# Fitting a nanobody to a Shewanella substrate-binding protein

A single glutamate is the only charged side chain in this site, which is otherwise largely hydrophobic and spreads over helices, strands and loops. The target is a periplasmic substrate-binding protein from Shewanella, possibly just one domain of it, and the binder is a 116-residue nanobody.

Target sequence: MITELIPMILSLAKIEAEILDLPPKRTNNALETGQLDFDIVSPSWFVKQDLGPLFVKSTPIIKIIEYVVTLPENVIQYNDINQIKGKHIGTVRGYLYHDDKDFIRADFTSEQELVKALDKHRVDAIIAGNYPVLYWSTQLGIPVALAAVHSDGDLVFRLRKEHVNLLPAINQAIATLKANGKIDEIVKKYTQTLAS

Starting nanobody: QVQLQESGGGLVQPGGSLRLSCAASGDVSSINAVGWYRQSPGKQRELVATITIFGLTKHVYSVKGRFTISRENAKNAWYLQMNSLKPEDTGVYYCHAAILGGGNSWGQGTQVTVSS

Backbone model:
């Protein structure tokens, strides 16, 4: 989904960019030092939704909701968000979690590894976005259930502040793709298997 | 709110079959997983089988190969096909729905009795 949406937005904005696949911690370091120009985040992943003084953000692209995610047999317990407190919760190394002072991070390298960790009973619960966790559940054939909401926000471009002049073109490209239904079409394509 | 209604329980001889139904009404689009649970006399309610919105299923060991959970999307209904029934399968069977955003919905239960 994001791998399809982001190039489309950049193309409409007439921005040429190289998209790099870096580990999350290296991405954050590269953004802070200026070696990277942007990434895609949700402000809801940050304490007080504050991206910090080095960055500016676009208008919303799509909604993103992170859940406590479990094997289906554990969903009843974890429909209460307070059940994560003090527990070992599966997380992605280098990702930000606004409340990770309240639980014990069990870090894994990716959302794929989080889903595998549930299946292997290495953790009883993980925190993940609905799109990537449902994708890997389907690809791996591992049933999961979405329990309590962990965060609810919007995905945005997070740009280095020196690139603020690109925001009008990016924001217009997003608005165009919303107005012509293209974002909704792409979201619907990736979520159609969820409705069946 | 989601409301669940079970049906299809009854008395059956060992080796027989039953099909339980769970019909959902209300905010059915908020359901993200459904499970069948059972409660035998003097025991706690236990998972029997579950199905996700993807159609991925899991059955507990004691019913694997005998019971099959399924979904009929057009009717907002879930089923538990129970074959080769044994006296130890006797109990009240409950439908459970996990609700997006947190929450649990339970049906009223349907009695299954396996005896000669």
């Amino acid at each position: 989904m994001i791998t399809e949406l982001i190039p489309m937005i950049l193309s409409l904005a007439k921005i040429e960019a190289e998209i790099l696949d870096l580990p999350p911690k290296r991405t954050n370091n590269a953004l802070e030092t200026g070696q990277l120009d942007f990434d895609i985040v949700s402000p809801s992943w940050f304490v007080k939704q504050d991206l910090g003084p080095l960055f500016v953000k676009s208008t919303p692209i799509i909604k993103i909701i992170e859940y406590v995610v479990t094997l289906p047999e554990n969903v009843i317990q974890y429909n209460d968000i307070n059940q994560i407190k003090g527990k070992h919760i599966g997380t992605v190394r280098g990702y930000l979690y606004h409340d990770d002072k309240d639980f014990i991070r069990a870090d894994f390298t990716s959302e794929q590894e989080l889903v595998k960790a549930l299946d292997k009973h290495r953790v009883d619960a993980i925190i993940a976005g609905n799109y990537p966790v449902l994708y890997w559940s389907t690809q791996l054939g591992i049933p999961v259930a979405l329990a309590a909401v962990h965060s609810d926000g919007d995905l945005v471009f997070r740009l280095r502040k020196e690139h603020v002049n690109l925001l009008p073109a990016i924001n217009q490209a997003i608005a165009t793709l919303k107005a012509n239904g293209k974002i909704d079409e792409i979201v619907k394509k990736y979520t159609q298997t969820l409705a069946s | 709110q989601v409301q669940l209604q079970e049906s299809g329980g009854g008395l059956v001889q060992p080796g027989g079959s039953l099909r339980l139904s769970c019909a959902a009404s209300g905010d059915v689009s908020s359901i993200n997983a459904v499970g069948w649970y059972r409660q035998s006399p003097g025991k706690q309610r236990e998972l029997v089988a579950t199905i996700t919105i993807f159609g991925l299923t899991k059955h507990v060991y004691s019913v694997k190969g005998r019971f099959t959970i399924s979904r009929e999307n057009a009717k907002n209904a879930w089923y538990l096909q129970m074959n080769s029934l044994k006296p130890e399968d006797t109990g009240v069977y409950y439908c459970h729905a996990a609700i997006l955003g947190g929450g649990n919905s339970w049906g009223q239960g349907t009695q299954v009795t396996v005896s000669s």

All structures and outcomes here are computed, and none is measured at the bench. Numbering runs sequentially along each chain, without an antibody scheme.

At the start, the nanobody's CDR1 meets target L146, and CDR2 reaches from that glutamate, E73, past P143 to L134. CDR3 and the framework gather around target I76, with CDR3 also reaching Y67 and N79. Each step makes one or two nanobody mutations in the parent, the best design so far.

## T52->N and N104->S

Is this variant a predicted gain, a loss or neutral for binding?

A large loss. In the parent, CDR2's T52 rests on target P143, while CDR3's N104 hydrogen-bonds to target N79 and the I76 backbone. The variant cannot be placed reliably. Serine may be too short for those bonds, but either mutation could be responsible.

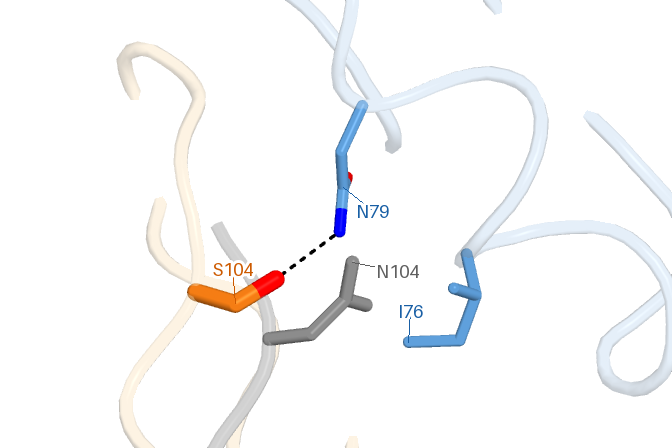
N104->S beside I76 and N79, with the old side chain gray, the new one orange and target residues blue. Throughout, dashed lines are the polar contacts of just the one model drawn; the discussion ignores those that don't recur across predictions.

## L100->V

Is L100->V expected to enhance or reduce affinity?

Expected to reduce it sharply. L100, in CDR3, lies against target Y67 and L146, and with valine no dependable binding mode emerges. Valine is also hydrophobic but one carbon shorter, so reach probably matters.

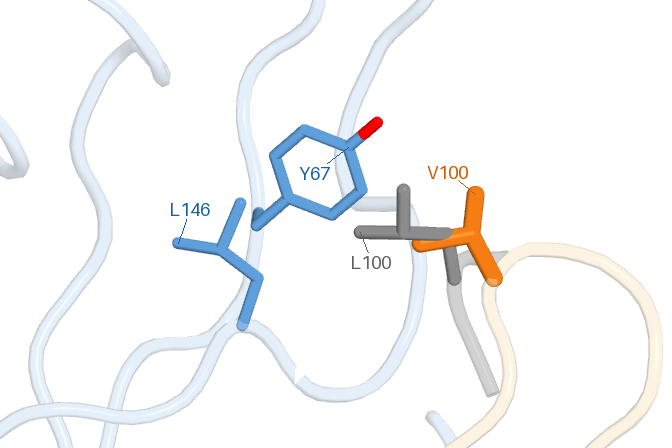
L100->V near target Y67 and L146, overlaid on the parent's pose.

## K58->S and N104->D

Which way does this pair shift predicted affinity?

Steeply downward. The parent's K58, in CDR2, forms a salt bridge with target E73, and N104 donates a hydrogen bond to the I76 backbone. Serine has no charge and aspartate cannot act as that donor. The variant's placement is uncertain, and the two effects cannot be separated.

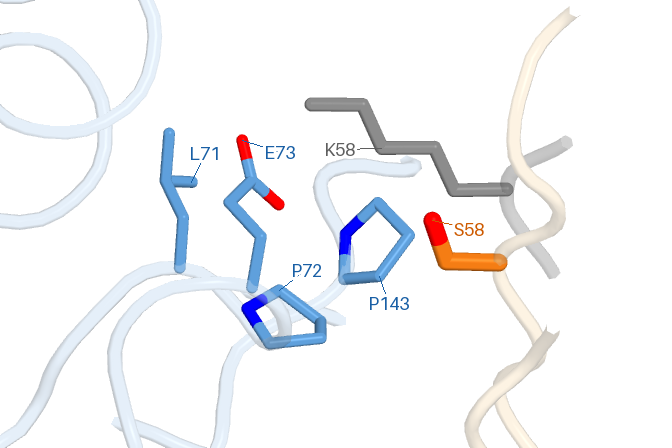
K58->S with target L71, P72, E73 and P143.

## N32->M

Does N32->M retain, exceed or fall short of the parent's predicted binding?

It falls far short. N32, in CDR1, touches target L146 and hydrogen-bonds to its backbone. Methionine has no amide to offer the strand, which may be why no convincing complex forms.

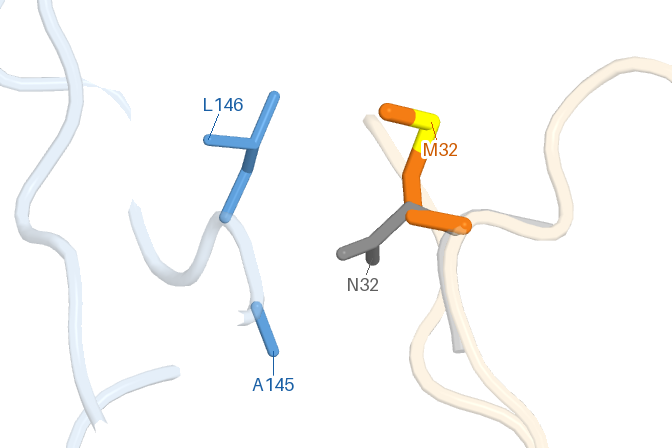
N32->M near target A145 and L146, overlaid on the parent's pose.

## L100->G

Should I expect L100->G to leave binding intact or change it?

Expect a change, much for the worse. Glycine removes the side chain that meets target Y67 and L146, and the model finds no trustworthy arrangement. As with valine, too little hydrophobic bulk is a likely cause.

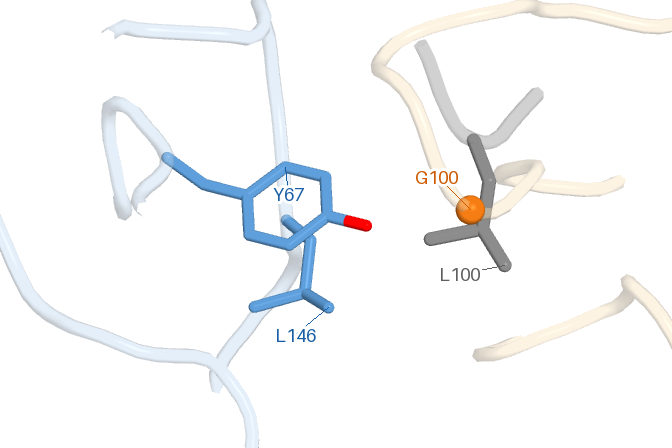
L100->G with target Y67 and L146.

## A33->V

What does A33->V do to the modelled strength of the complex?

It strengthens it. CDR1's A33 only grazes target A145, whereas valine settles against it. Two extra methyl groups plausibly fill a small nonpolar gap. This variant replaces the starting design as the parent.

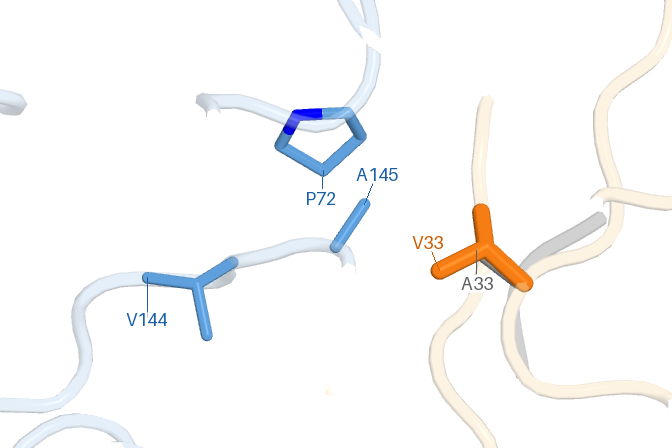
A33->V with target P72, V144 and A145.

## N32->S

Does N32->S count as a predicted gain, a loss or neutral?

A large loss. The nanobody adopts a different pose, in which S32 merely brushes target L134 and T138 and the bond to L146 is gone. Polarity alone seems insufficient, and asparagine's length and amide may both be needed.

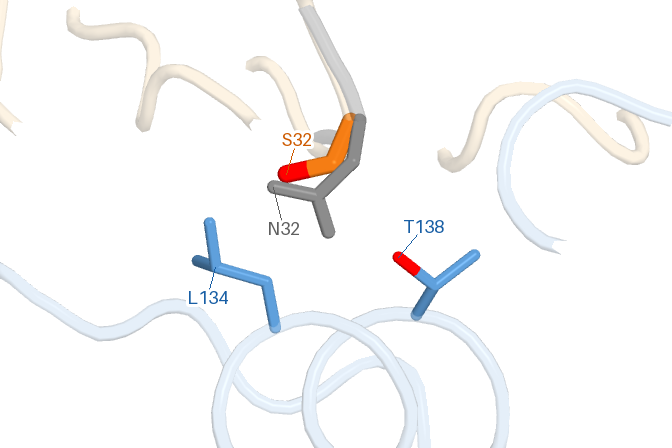
N32->S near target L134 and T138, with the parent overlaid on the new pose.

## T50->F and F54->M

Are these two CDR2 mutations expected to enhance or reduce affinity?

Expected to do neither. F50 keeps threonine's contact with target P72 and adds P143, while M54 meets target L134 and L194 as phenylalanine does. The hydrophobic contacts survive, though opposing effects could be cancelling. The parent stays.

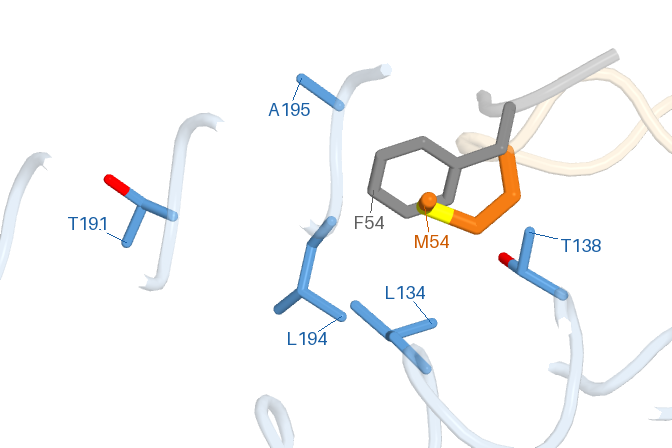
F54->M with target L134, T138, T191, L194 and A195.

## N32->L and N104->Q

In which direction does this pair move affinity?

Downward; affinity likely drops a long way. Leucine cannot make N32's bond to the target L146 backbone, and glutamine lengthens a side chain that already bonds to target N79. No clear pose results. Earlier substitutions at 32 could account for this, so glutamine's own effect is unknown.

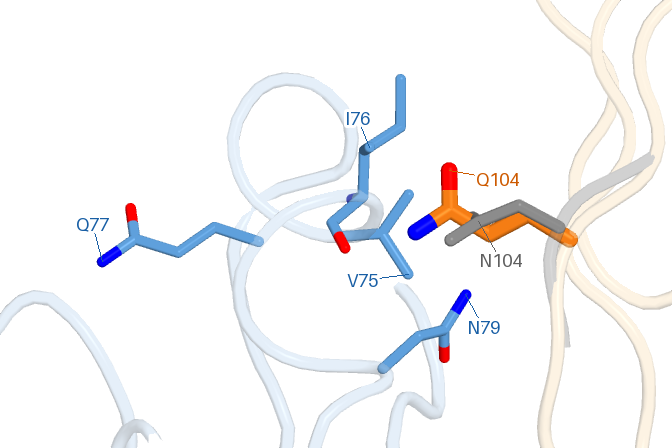
N104->Q near target V75, I76, Q77 and N79, overlaid on the parent's pose.

## L100->I

How does L100->I compare with the parent in predicted binding?

It roughly retains it. Isoleucine keeps target Y67 but lets go of L146. Nanobody G101 and G102 gain backbone hydrogen bonds to the target A147 backbone, while N104 fits less closely against target N79. Matching leucine's size may be what valine and glycine lack. The parent is unchanged.

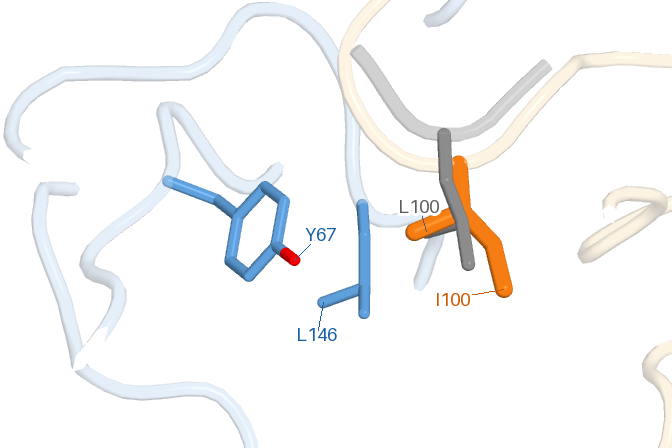
L100->I with target Y67 and L146.

## T52->F and K58->L

Should I expect this pair to preserve binding or alter it?

Expect it to alter binding, greatly for the worse. Both parent residues touch target P143, and K58 also pairs with E73. The variant has no credible docking. A ring at 52 may crowd the target loop, and leucine removes the charge, but neither is tested alone here.

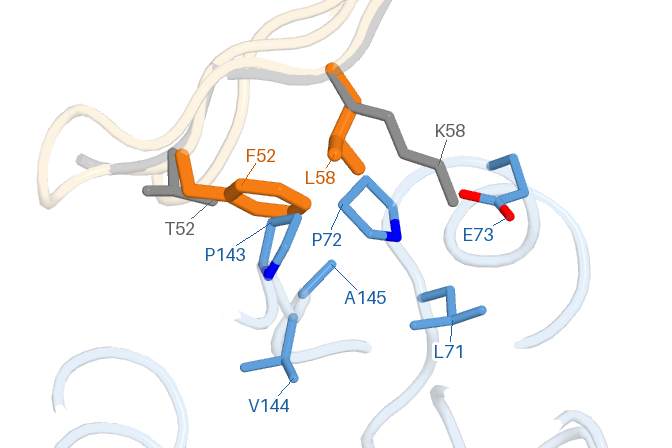
T52->F and K58->L near target P72, E73, P143 and V144, overlaid on the parent's pose.

## V33->E

What is V33->E predicted to do to the complex?

Weaken it severely. Valine's contact with target A145 gives way to an unresolved binding mode. Glutamate would probably bury a longer, charged side chain in nonpolar surroundings that suit valine.

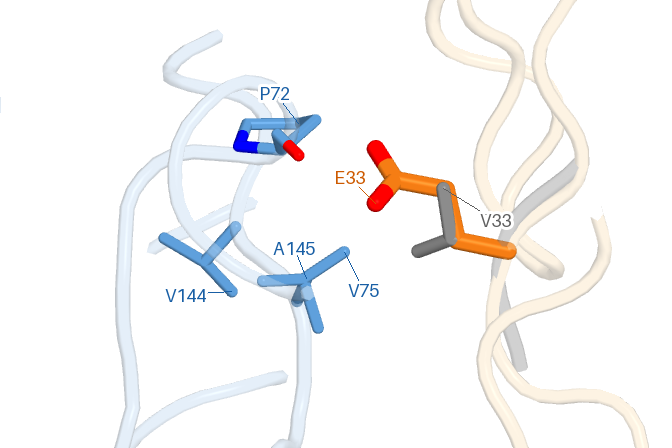
V33->E near target P72, V75, V144 and A145, overlaid on the parent's pose.

## K58->H

Is K58->H a gain, a loss or neutral in the prediction?

Neutral. Lysine's salt bridge to target E73 and its contact with P143 both dwindle to glancing touches, so the bridge appears dispensable with this polar replacement. The parent keeps K58.

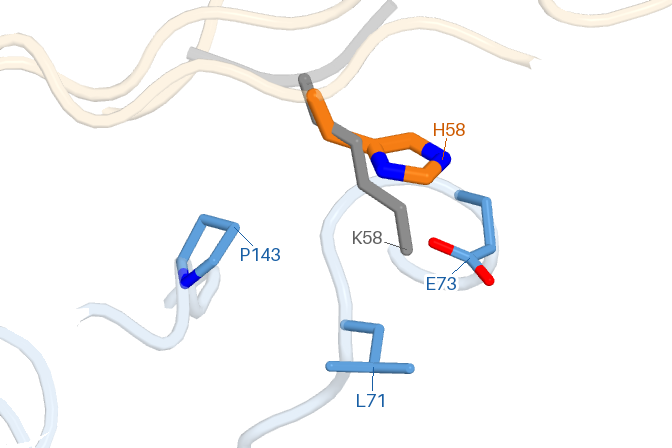
K58->H with target L71, E73 and P143.

## F54->G and I99->W

Is this pair expected to raise or lower affinity?

Expected to lower it greatly. G54 gives up target L134 and L194, and CDR3's position 99 trades a faint contact with target N79 for one with L146. The pose shifts: nanobody I53 picks up L194, but G103 loses its bond to N79 and N104 loosens from I76 and N79. Lost bulk at 54 or added bulk at 99 could be the cause.

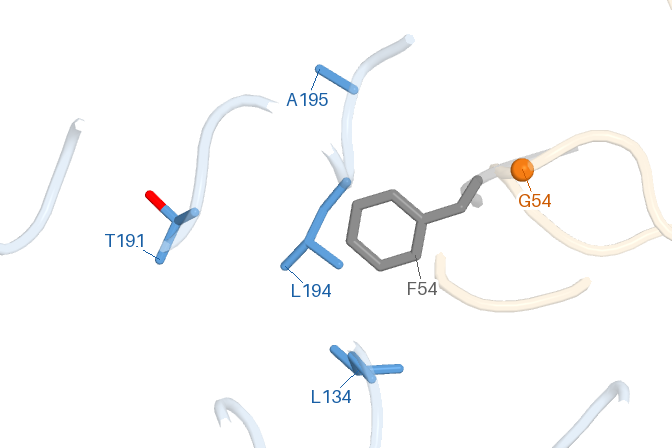
F54->G with target L134, T191, L194 and A195.

## F54->V and L100->I

Which way does affinity go with this pair?

Upward; affinity likely rises. V54 keeps target L134 and releases L194, while I100 touches both Y67 and L146. Nanobody I53 now reaches target L134, and L56 reaches I142. Since L100->I alone is neutral on the same parent, F54->V seems to make the difference, perhaps by letting CDR2 sit closer. Both mutations pass into the new parent.

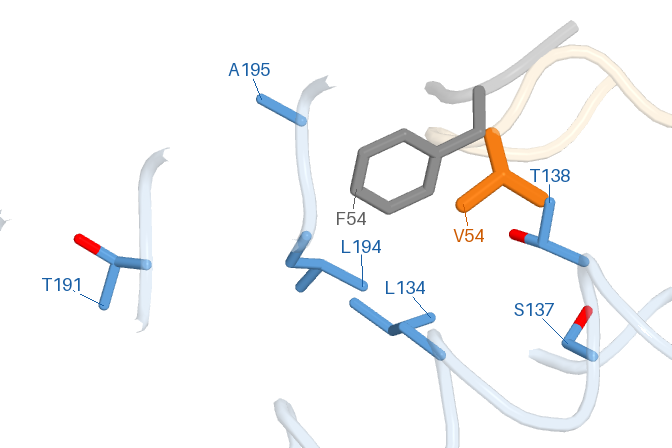
F54->V with target L134, S137, T138, T191, L194 and A195.

## T52->L

Does T52->L match, exceed or fall short of the parent's computed binding?

It falls well short. Leucine keeps target P143 and adds V144, but nanobody L56 loses I142. The larger side chain may prop CDR2 away from the target loop, an idea consistent with the paired asparagine and phenylalanine variants.

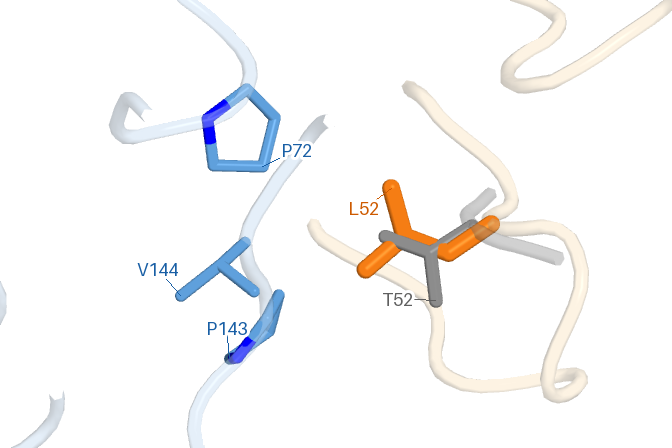
T52->L with target P72, P143 and V144.

## K58->L

Should I expect K58->L to leave binding as it is?

No, expect a plain change for the worse. The salt bridge goes, and leucine hardly meets target E73. Histidine also loses the bridge without a penalty, so the trouble may be a purely nonpolar group beside the carboxylate.

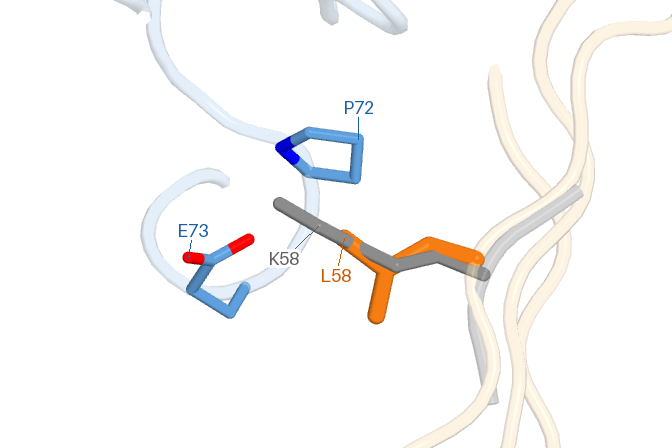
K58->L with target P72 and E73.

## A98->I

What does A98->I do to the predicted strength of the complex?

It weakens it greatly. Both residues at this CDR3 position touch target V75, but with isoleucine, nanobody N104 loses its hydrogen bond to target N79. The extra bulk probably nudges the loop out of position.

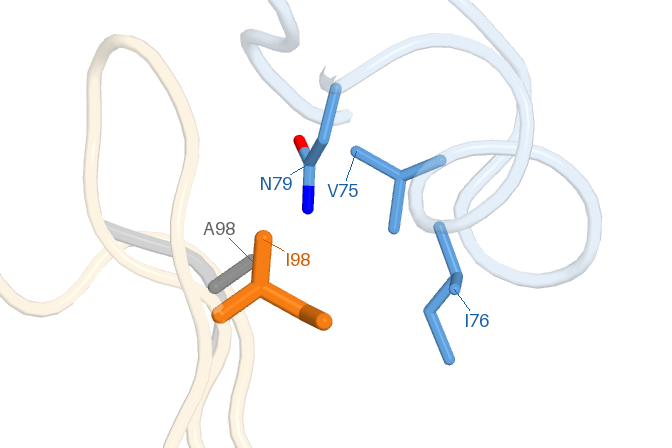
A98->I with target V75, I76 and N79.

## The resulting design

The best design carries A33->V, F54->V and L100->I. It is predicted to bind far better than the start, with moderate confidence in the modelled interface.

Final nanobody: QVQLQESGGGLVQPGGSLRLSCAASGDVSSINVVGWYRQSPGKQRELVATITIVGLTKHVYSVKGRFTISRENAKNAWYLQMNSLKPEDTGVYYCHAAIIGGGNSWGQGTQVTVSS

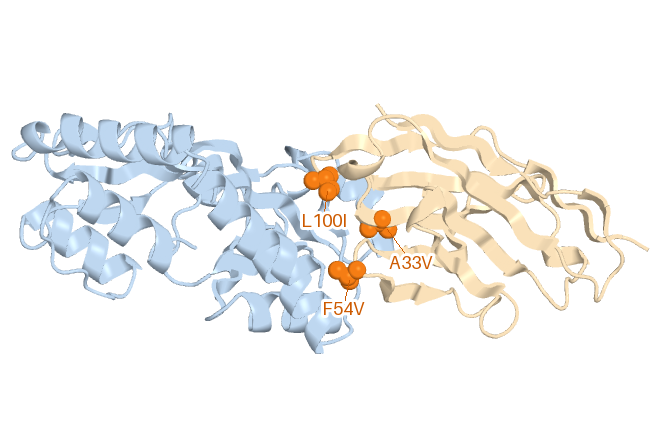
The whole final complex, with the target pale blue, the nanobody pale orange and side chains that differ from the start as orange spheres.

## What this target wants

The predictions favor closely sized hydrophobic side chains on the binder: valine at 33 against target A145, valine at 54 against L134, and leucine or isoleucine at 100 against Y67 and L146. Binder Y37, H96 and W106 surround target I76, though these are never varied.

Among polar contacts, they favor asparagine at 32 for the target L146 backbone, and lysine or histidine at 58 beside E73. Binder G103 and N104 bond to target N79, and keeping N104 looks prudent, although it is only ever changed alongside another mutation.

The predictions argue against enlarging binder T52 or A98, shortening 100, replacing N32, or putting glutamate at 33 or leucine at 58. Added bulk seems useful only where there is room for it without disturbing neighboring contacts.